User: An arginine juts from a loop of our target, a DUF433 domain-containing protein, beside a patch of acidic and nonpolar side chains. What suits this site?

The target sequence: MLKQFKPSDLVVEVVNGEPYKYYPLGEHVVMAPGVCGGRPTFKYTRLEVEIVLVDLKAGYSIDDVIVDFQRSNLTKEAVQEAIDLAQEAFLTSSKSALPAAV

The starting minibinder: SEEEDMEEFMELMEELMEIAEGDPLDIDALEKILEKFSELLERVKASRSSEGSERLIRLVRIVIFYIRRVIESGNDDDVESLLEYLRQFREAFR

Structure prediction before any mutation:
């Protein structure tokens, strides 16, 4: 299960003279209220993590995805973080899937 | 052919830009063009012949993703995401 953010976890930065507000999932991946419905995006972009993961699931390489989203300055490190977050979310939520021992 | 498929993609992108810039936004038009992009995607996947085919598949999937977000949510935030992507695309293929 993903972390439950508290309102105090909100980060506010000034980007090009405007406030940019987000909840950090990591160094590269954030949830920014008012951007893509608050769904996970790469920091400073409207590029949703989901679209990157869909292409990786379809068998495309990280390099292919970086080329596709070069204008969003997508990096290999950002893609790797998105993969790690997805893996962590699955493994964390699976911890209690087994029935309790007798 | 790959050239014909890319030309069709570019024509659909121009049509999509006109729809996305409309006020009010025509959701029925978005649904119709989504079907056209979906049909193109299946044809390109069926005829895969090169790395050019794979790149086109990815481009069409990205566009479909943004169109579906707008149709499903109906909110201005997802329309802005679609418009931002289309502007970036147009700048790349001026």
């Amino acid at each position: 299960m993903l972390k439950q953010f508290k309102p105090s976890d909100l980060v506010v930065e000034v980007v090009n003279g405007e406030p940019y507000k987000y909840y950090p999932l990591g160094e590269h991946v954030v949830m920014a209220p008012g951007v893509c419905g608050g769904r996970p995006t790469f920091k400073y972009t409207r590029l949703e993590v989901e679209i990157v993961l869909v292409d990786l699931k379809a068998g495309y390489s990280i390099d292919d995805v970086i080329v596709d989203f070069q204008r969003s300055n997508l990096t290999k490190e950002a893609v790797q973080e998105a993969i790690d977050l997805a893996q962590e979310a699955f493994l964390t939520s699976s911890k209690s899937a087994l029935p309790a021992a007798v | 052919s790959e050239e014909e498929d890319m030309e069709e993609f570019m024509e659909l992108m121009e049509e999509l830009m006109e729809i996305a810039e409309g006020d009010p936004l025509d959701i029925d038009a978005l649904e119709k063009i989504l079907e056209k992009f979906s049909e193109l995607l299946e044809r390109v996947k069926a005829s895969r012949s090169s790395e050019g085919s794979e790149r086109l598949i990815r481009l069409v999937r990205i566009v479909i993703f943004y169109i579906r977000r707008v149709i499903e949510s109906g909110n201005d935030d997802d329309v802005e995401s679609l418009l931002e992507y289309l502007r970036q695309f147009r700048e790349a293929f001026r």

Model: Every structure and binding outcome here is computed from models of the complex, not measured. That arginine, target Arg46, faces binder helix 4, while helix 3 lies across target Ile51, Phe69 and the surrounding acids. The starting binder is our first reference.

User: Would swapping it for R58H, R61Y, D77E and E84M improve our hit? Binder Arg58 pairs with target Asp68, Arg61 grazes target Asp55, and Asp77 and Glu84 meet target Arg46.

Model: No, a large predicted setback, with no reliable binding arrangement. Asp77 also hydrogen-bonds to the target backbone at Cys36 and Gly37, where longer glutamate may fit poorly.

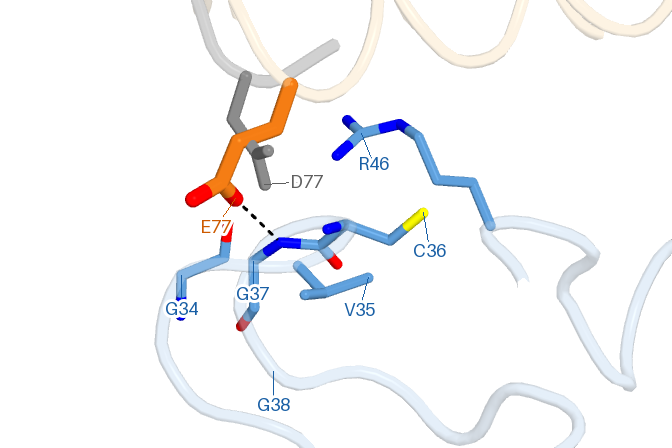
D77E near target Cys36, Gly37 and Arg46, with the old side chain gray, the new one orange and target residues blue. Dashes in these pictures mark polar contacts in a single prediction; the text follows the consensus of the predictions, so the two can differ.

User: Do I57L, R58K, D77T and E84M improve or worsen binding? Binder Ile57 brushes target Tyr60; the others contact the target as before.

Model: They greatly worsen predicted binding, leaving the placement uncertain. Lysine keeps the charge at 58, so arginine's shape or the lost acids may matter.

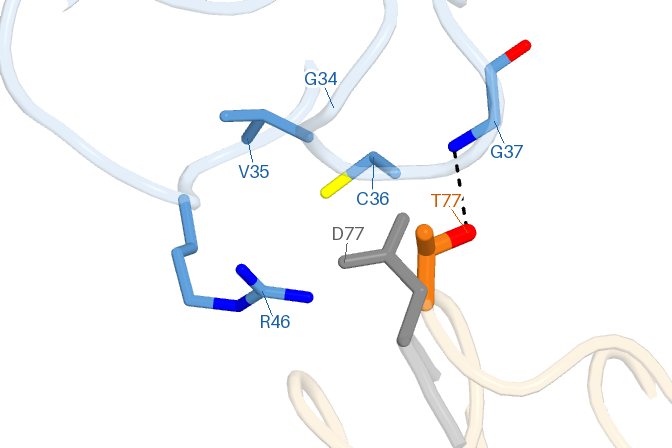
D77T beside target Cys36, Gly37 and Arg46.

User: Do S81A, Y85H, Q88N and E91D make the binder stickier? Its Ser81 hydrogen-bonds to target Arg46 and Gln88 rests against target Arg71; Tyr85 and Glu91 lack steady partners.

Model: Yes, stickier in the prediction, and this becomes the reference. Binder His85 hydrogen-bonds to the backbone of target Arg46 and nestles against target Leu47 and Phe69. Ala81 touches target Arg46, while Asn88 and, faintly, Asp91 meet target Arg71. Binder Tyr66 gains hydrogen bonds to the target backbone at Arg46 and Glu48, although Asp77 loses its bonds to target Cys36 and Arg46. Smaller side chains may seat helix 4 better, but no single change can be credited.

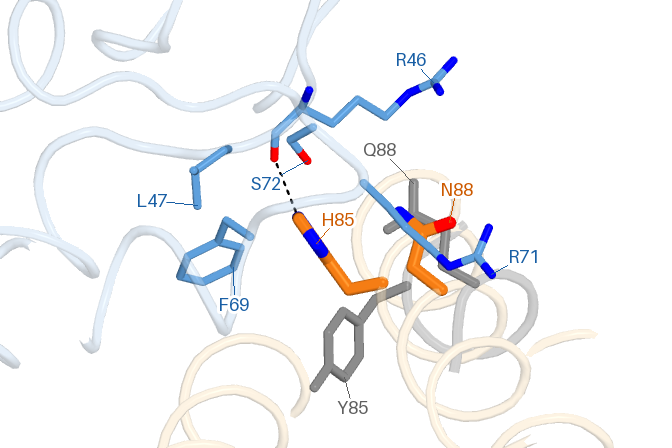
Y85H and Q88N with target Arg46, Leu47, Phe69 and Arg71.

User: Would adopting R55T, R58H, L59I and D91T improve our hit? Binder Arg58 lies against target Tyr60, Asp64 and Asp68. Arg55 and Leu59 graze target Asp68, and Asp91 grazes target Arg71.

Model: No, a predicted setback. His58 touches target Asp68 and Phe69 without a salt bridge, the other new residues lack steady contacts, and binder Glu54 leaves target Tyr60. Removing positive charge beside target acids probably hurts.

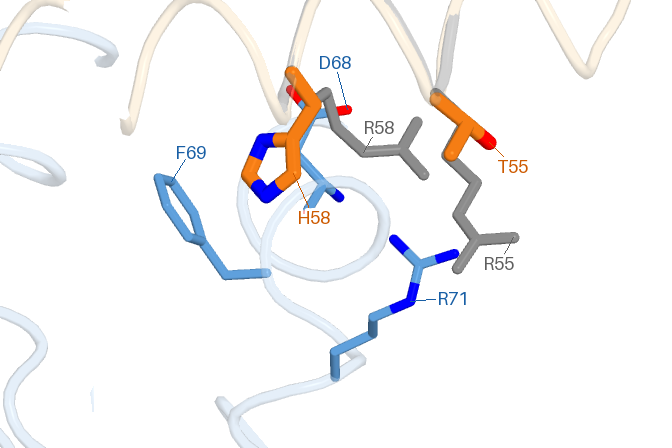
R58H and R55T near target Asp68, Phe69 and Arg71, with the old binder laid onto the new pose.

User: Is binding better or worse with R58H, R61M, F65H and D77S? Binder Arg58 and Arg61 border target Tyr60, Phe65 covers target Glu48, Glu50 and Ile51, and Asp77 holds the target loop at Gly37.

Model: Much worse in the model, with no dependable pose. Losing Arg58's salt bridge and Asp77's loop contact together could explain it.

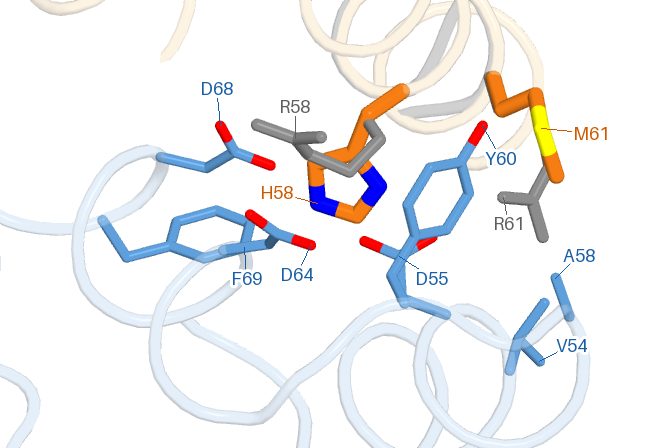
R58H and R61M near target Asp55, Tyr60 and Asp68, with the variant laid onto the reference pose.

User: Is it stickier with F65H, E80Y, E84D and A92Q? Binder Phe65 sits as before, Glu80 and Glu84 form salt bridges with target Arg46, and Ala92 skims target Arg71.

Model: No, predicted to be about equally sticky, so the reference stays. His65 keeps only target Ile51, and Tyr80 and Asp84 touch target Arg46 without salt bridges. Gains at target Asp68 may compensate: Gln92 hydrogen-bonds to its backbone, and binder Arg55 pairs with its charge.

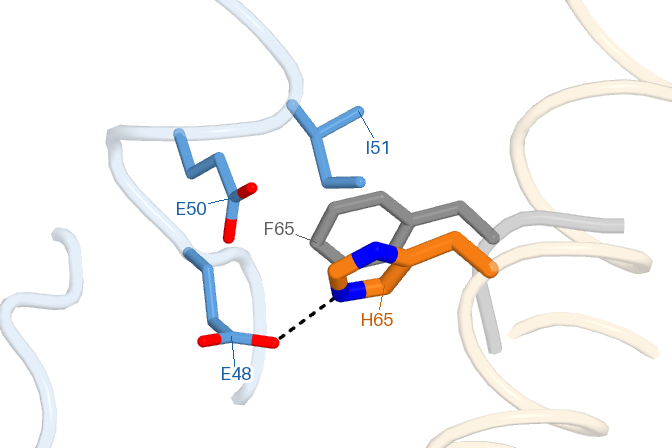
F65H facing target Glu48, Glu50 and Ile51.

User: Would R55E, L59M, Y66Q and E84Q be an improvement? Binder Arg55 and Leu59 brush target Asp68, Tyr66 bonds to the target backbone, and Glu84 pairs with target Arg46.

Model: No, a major computed setback, without a convincing complex. Glutamine may not reach Tyr66's backbone partners, and Glu55 may repel target Asp68.

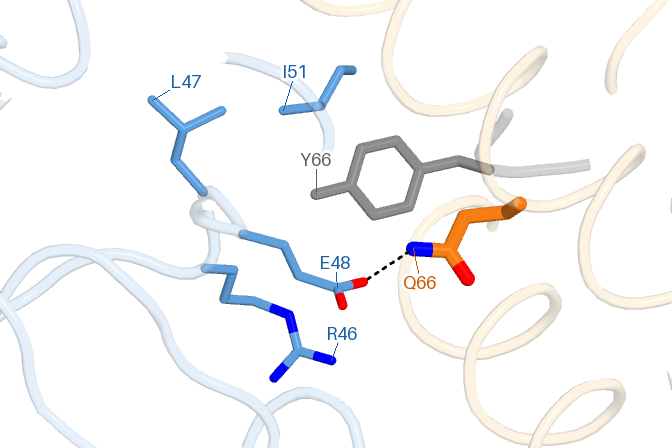
Y66Q beside target Arg46, Leu47 and Glu48.

User: Do S50T, R69K, D91E and A92I help or harm binding? Binder Ser50 has no steady partner, Arg69 bridges target Glu48 and Glu50, and Asp91 and Ala92 graze target Arg71.

Model: Neither; the prediction looks neutral, and the reference stands. Lys69 keeps only the bridge to target Glu50, while Glu91 and Ile92 settle against target Arg71, perhaps offsetting that loss.

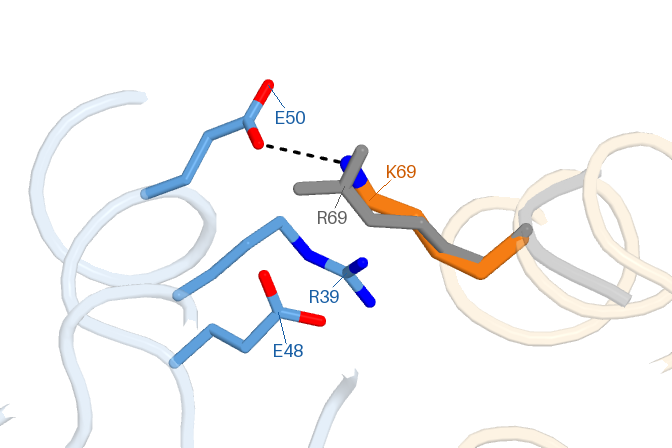
R69K among target Arg39, Glu48 and Glu50.

User: Do R48K, I62V, R69A and D77E make it stickier? Binder Arg48 skims target Tyr60, Ile62 sits on target Ile51 and Phe69, Arg69 bridges those glutamates, and Asp77 holds target Gly37.

Model: No, far less sticky by prediction, with no settled placement. Alanine cannot pair with acids, valine offers less nonpolar surface, and glutamate may crowd the loop; any could contribute.

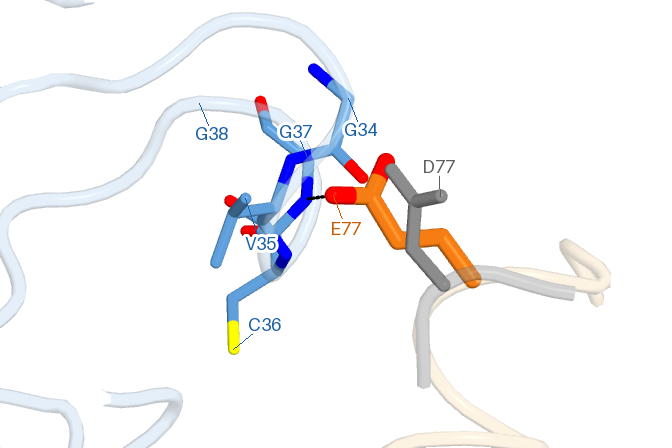
D77E against the target loop from Gly34 to Gly38.

User: Would switching to E54I, R55D, F65L and D78N improve our hit? Binder Glu54 hydrogen-bonds to target Tyr60, Arg55 brushes target Asp68, Phe65 covers target Ile51, and Asp78 pairs with target Arg39.

Model: No, a large predicted setback, and the pose is unresolved. Isoleucine cannot supply that hydrogen bond, nor asparagine that salt bridge, which may be part of the cost.

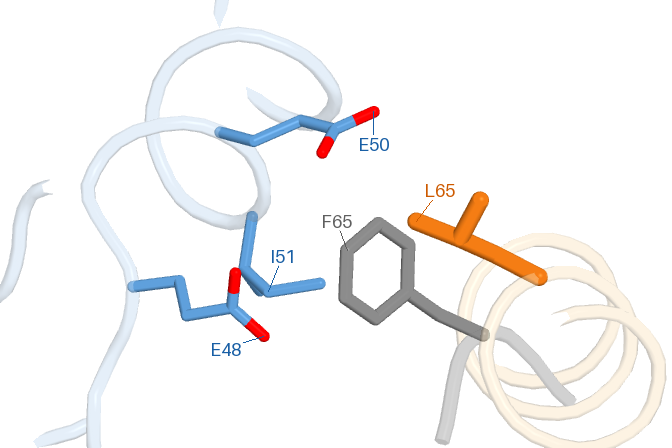
F65L beside target Glu48, Glu50 and Ile51.

User: Can you tell me whether R58H, A81W, E84D and A92Y improve or worsen binding? Binder Arg58 pairs with target Asp68, Ala81 and Glu84 meet target Arg46, and Ala92 skims target Arg71.

Model: They sharply worsen modelled binding, and no trustworthy pose emerges. Besides the loss of Arg58, bulky tryptophan may crowd target Arg46.

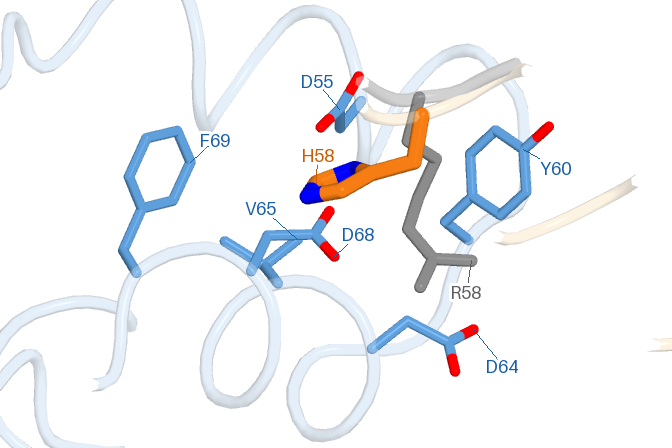
R58H near target Tyr60, Asp64 and Asp68, with the variant laid onto the reference pose.

User: Is the binder stickier with R61H, F65R, Y66E and N88Q? Its Arg61 grazes target Asp55, Phe65 covers target Ile51, Tyr66 bonds to the target backbone, and Asn88 touches target Arg71.

Model: No, less sticky in the model. Arg65 pairs with target Glu50, but Glu66 merely touches target Ile51, and binder His85 loses its hydrogen bond. The new salt bridge apparently cannot make up for the lost backbone bonds.

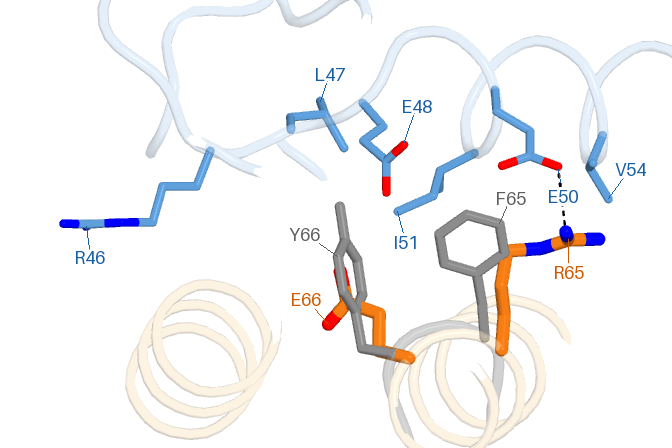
F65R and Y66E with target Arg46, Glu48, Glu50 and Ile51.

User: Would R58K, R61H, F65L and A92E improve on the reference? Binder Arg58 pairs with target Asp68, Phe65 covers target Ile51, and Arg61 and Ala92 lightly touch target Asp55 and Arg71, respectively.

Model: No, a severe predicted setback, with no clear docking. Again lysine may be a poor substitute for Arg58's broad charged tip, though losing the ring at 65 could also matter.

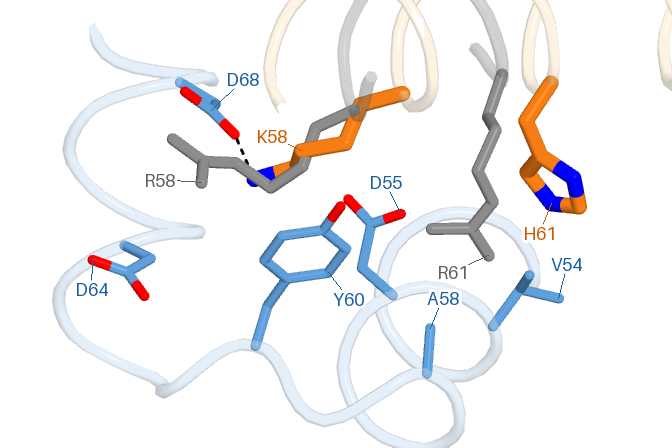
R58K and R61H near target Asp55, Tyr60, Asp64 and Asp68.

User: Do R48L, R55E, Y66F and D78G improve or worsen binding? Binder Arg48 grazes target Tyr60, Arg55 grazes target Asp68, Tyr66 bonds to the target backbone, and Asp78 pairs with target Arg39.

Model: They are expected to worsen it greatly, and the placement is unreliable. Phenylalanine lacks tyrosine's hydrogen-bonding hydroxyl, while glycine removes a salt bridge and may loosen helix 4; either could contribute.

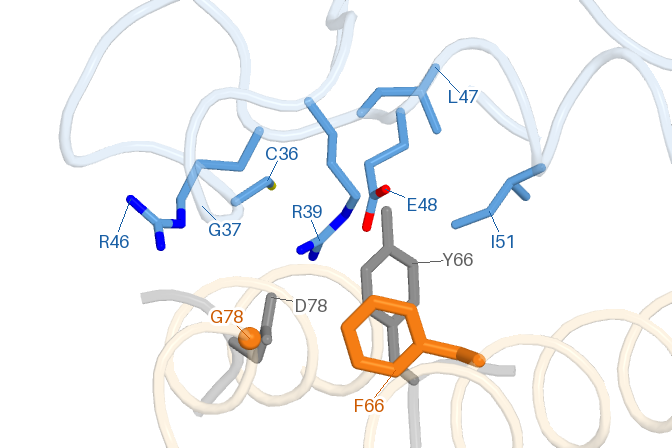
Y66F and D78G with target Arg39, Arg46 and Glu48.

User: Do K32G, R55L, E80A and E84D make it stickier? Binder Lys32 has no steady partner, Arg55 brushes target Asp68, and Glu80 and Glu84 pair with target Arg46.

Model: Yes, predicted to be stickier, and this becomes the reference. Ala80 rests against target Arg46, Asp84 keeps the salt bridge, and Leu55 skims target Val67 and Asp68. New bridges join binder Arg58 to target Asp64 and binder Asp91 to target Arg71. A subtly better seating may explain the gain, though no change is isolated.

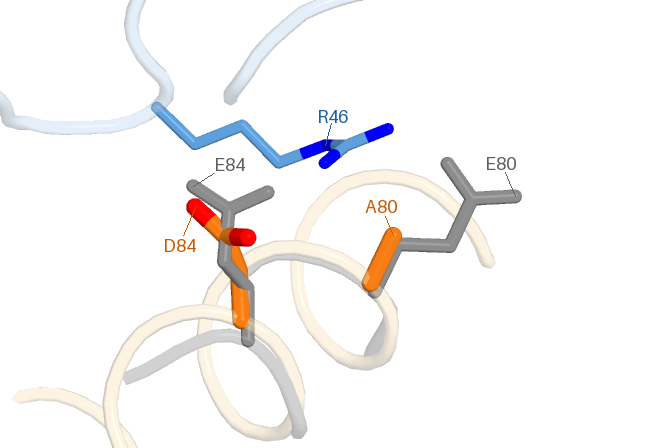
E84D and E80A around target Arg46.

User: Would swapping in F9M, R43K, H85Q and N88W improve our hit? Binder Phe9 and Arg43 lack steady target contacts, His85 meets target Arg46, Leu47 and Phe69, and Asn88 touches target Arg71.

Model: No, a large computed setback. Trp88 still meets target Arg71, but Gln85 only grazes target Phe69, and binder Tyr66 loses its bond to the backbone of target Glu48. Losing histidine's combined packing and hydrogen bonding is a plausible cause.

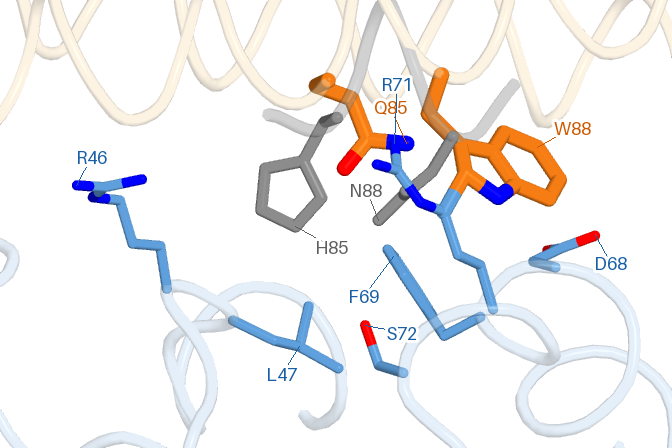
H85Q and N88W with target Arg46, Leu47, Phe69 and Arg71.

User: Is binding better or worse with R48W, E54D, L59Y and F65Y? Binder Arg48 skims target Tyr60, Glu54 hydrogen-bonds to it, Leu59 brushes target Asp68, and Phe65 covers target Glu50 and Ile51.

Model: Far worse, by prediction. Tyr65 adds hydrogen bonds to target Glu48 and Glu50, but Asp54 hardly reaches target Tyr60, and binder Tyr66 shifts from the backbone of target Glu48 to its side chain. The added bonds seem not to repay the disruption.

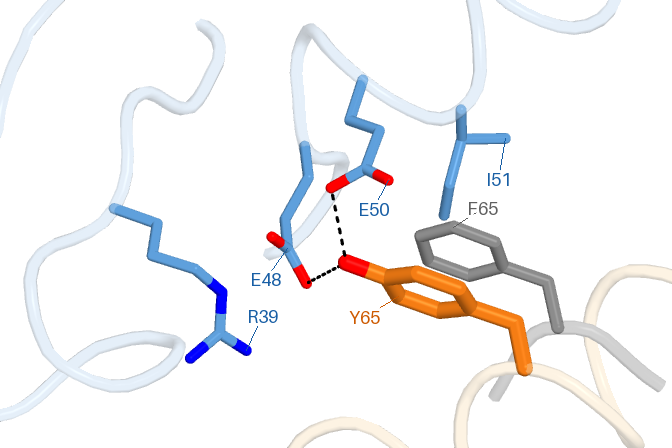
F65Y near target Glu48, Glu50 and Ile51.

User: Do I57S, R58Q, L59R and R69N make it stickier? Binder Ile57 grazes target Tyr60, Leu59 grazes target Asp68, Arg58 bridges target Asp64 and Asp68, and Arg69 bridges target Glu48 and Glu50.

Model: No, much less sticky in the model, with no credible pose. Neutral amides probably leave both acidic patches without well-placed partners.

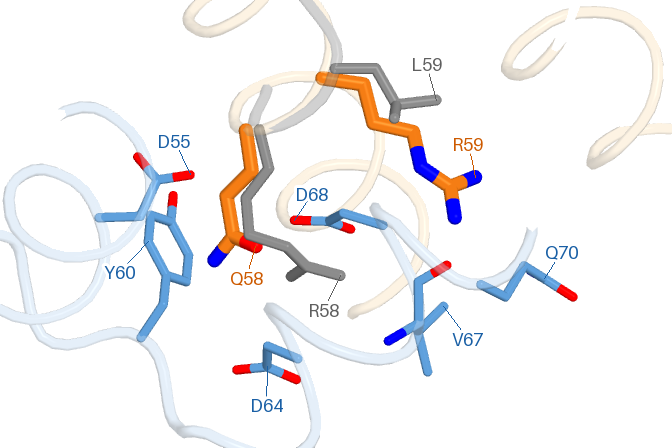
R58Q and L59R near target Tyr60, Asp64 and Asp68, with the variant laid onto the reference pose.

User: Which design comes out best, and what does this target want?

Model: The best carries S81A, Y85H, Q88N and E91D, plus K32G, R55L, E80A and E84D. It is predicted to bind far better than the start, with a confidently modelled interface.

Its sequence: SEEEDMEEFMELMEELMEIAEGDPLDIDALEGILEKFSELLERVKASRSSEGSELLIRLVRIVIFYIRRVIESGNDDDVAALLDHLRNFRDAFR

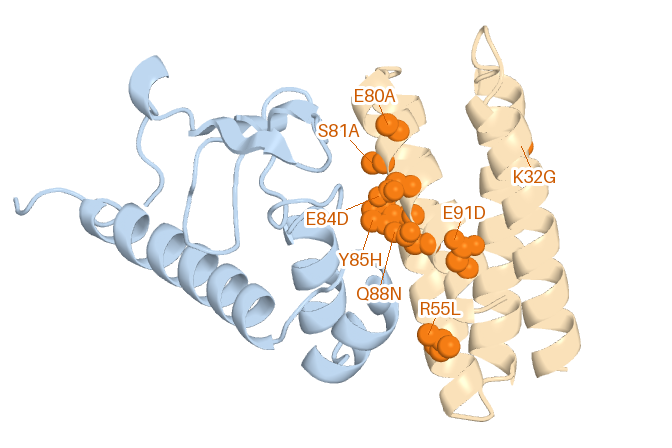
The final complex, with the target pale blue, the binder pale orange and side chains that differ from the start as orange spheres.

On binder helix 3, the predictions favor Arg58 facing target Asp64 and Asp68, and a positive charge at 69 facing target Glu50. Between them, they favor nonpolar Ile62 and a ring at 65, phenylalanine or possibly histidine, over target Ile51. Binder Glu54 reaches target Tyr60, and Tyr66 offers its hydroxyl to the target backbone.

On helix 4, they favor Asp77 against the target's glycine-rich loop and Asp78 beside target Arg39. Around target Arg46, they favor small residues at 80 and 81, an acid at 84, and His85 bonding to the backbone. Binder Asn88 and Asp91 meet target Arg71.

They disfavor variants that replace binder Arg58, Tyr66, Asp77, Asp78 or His85, neutralize 69, or put an acid at 55 or bulk at 81. Because the changes come in groups, each preference remains an inference.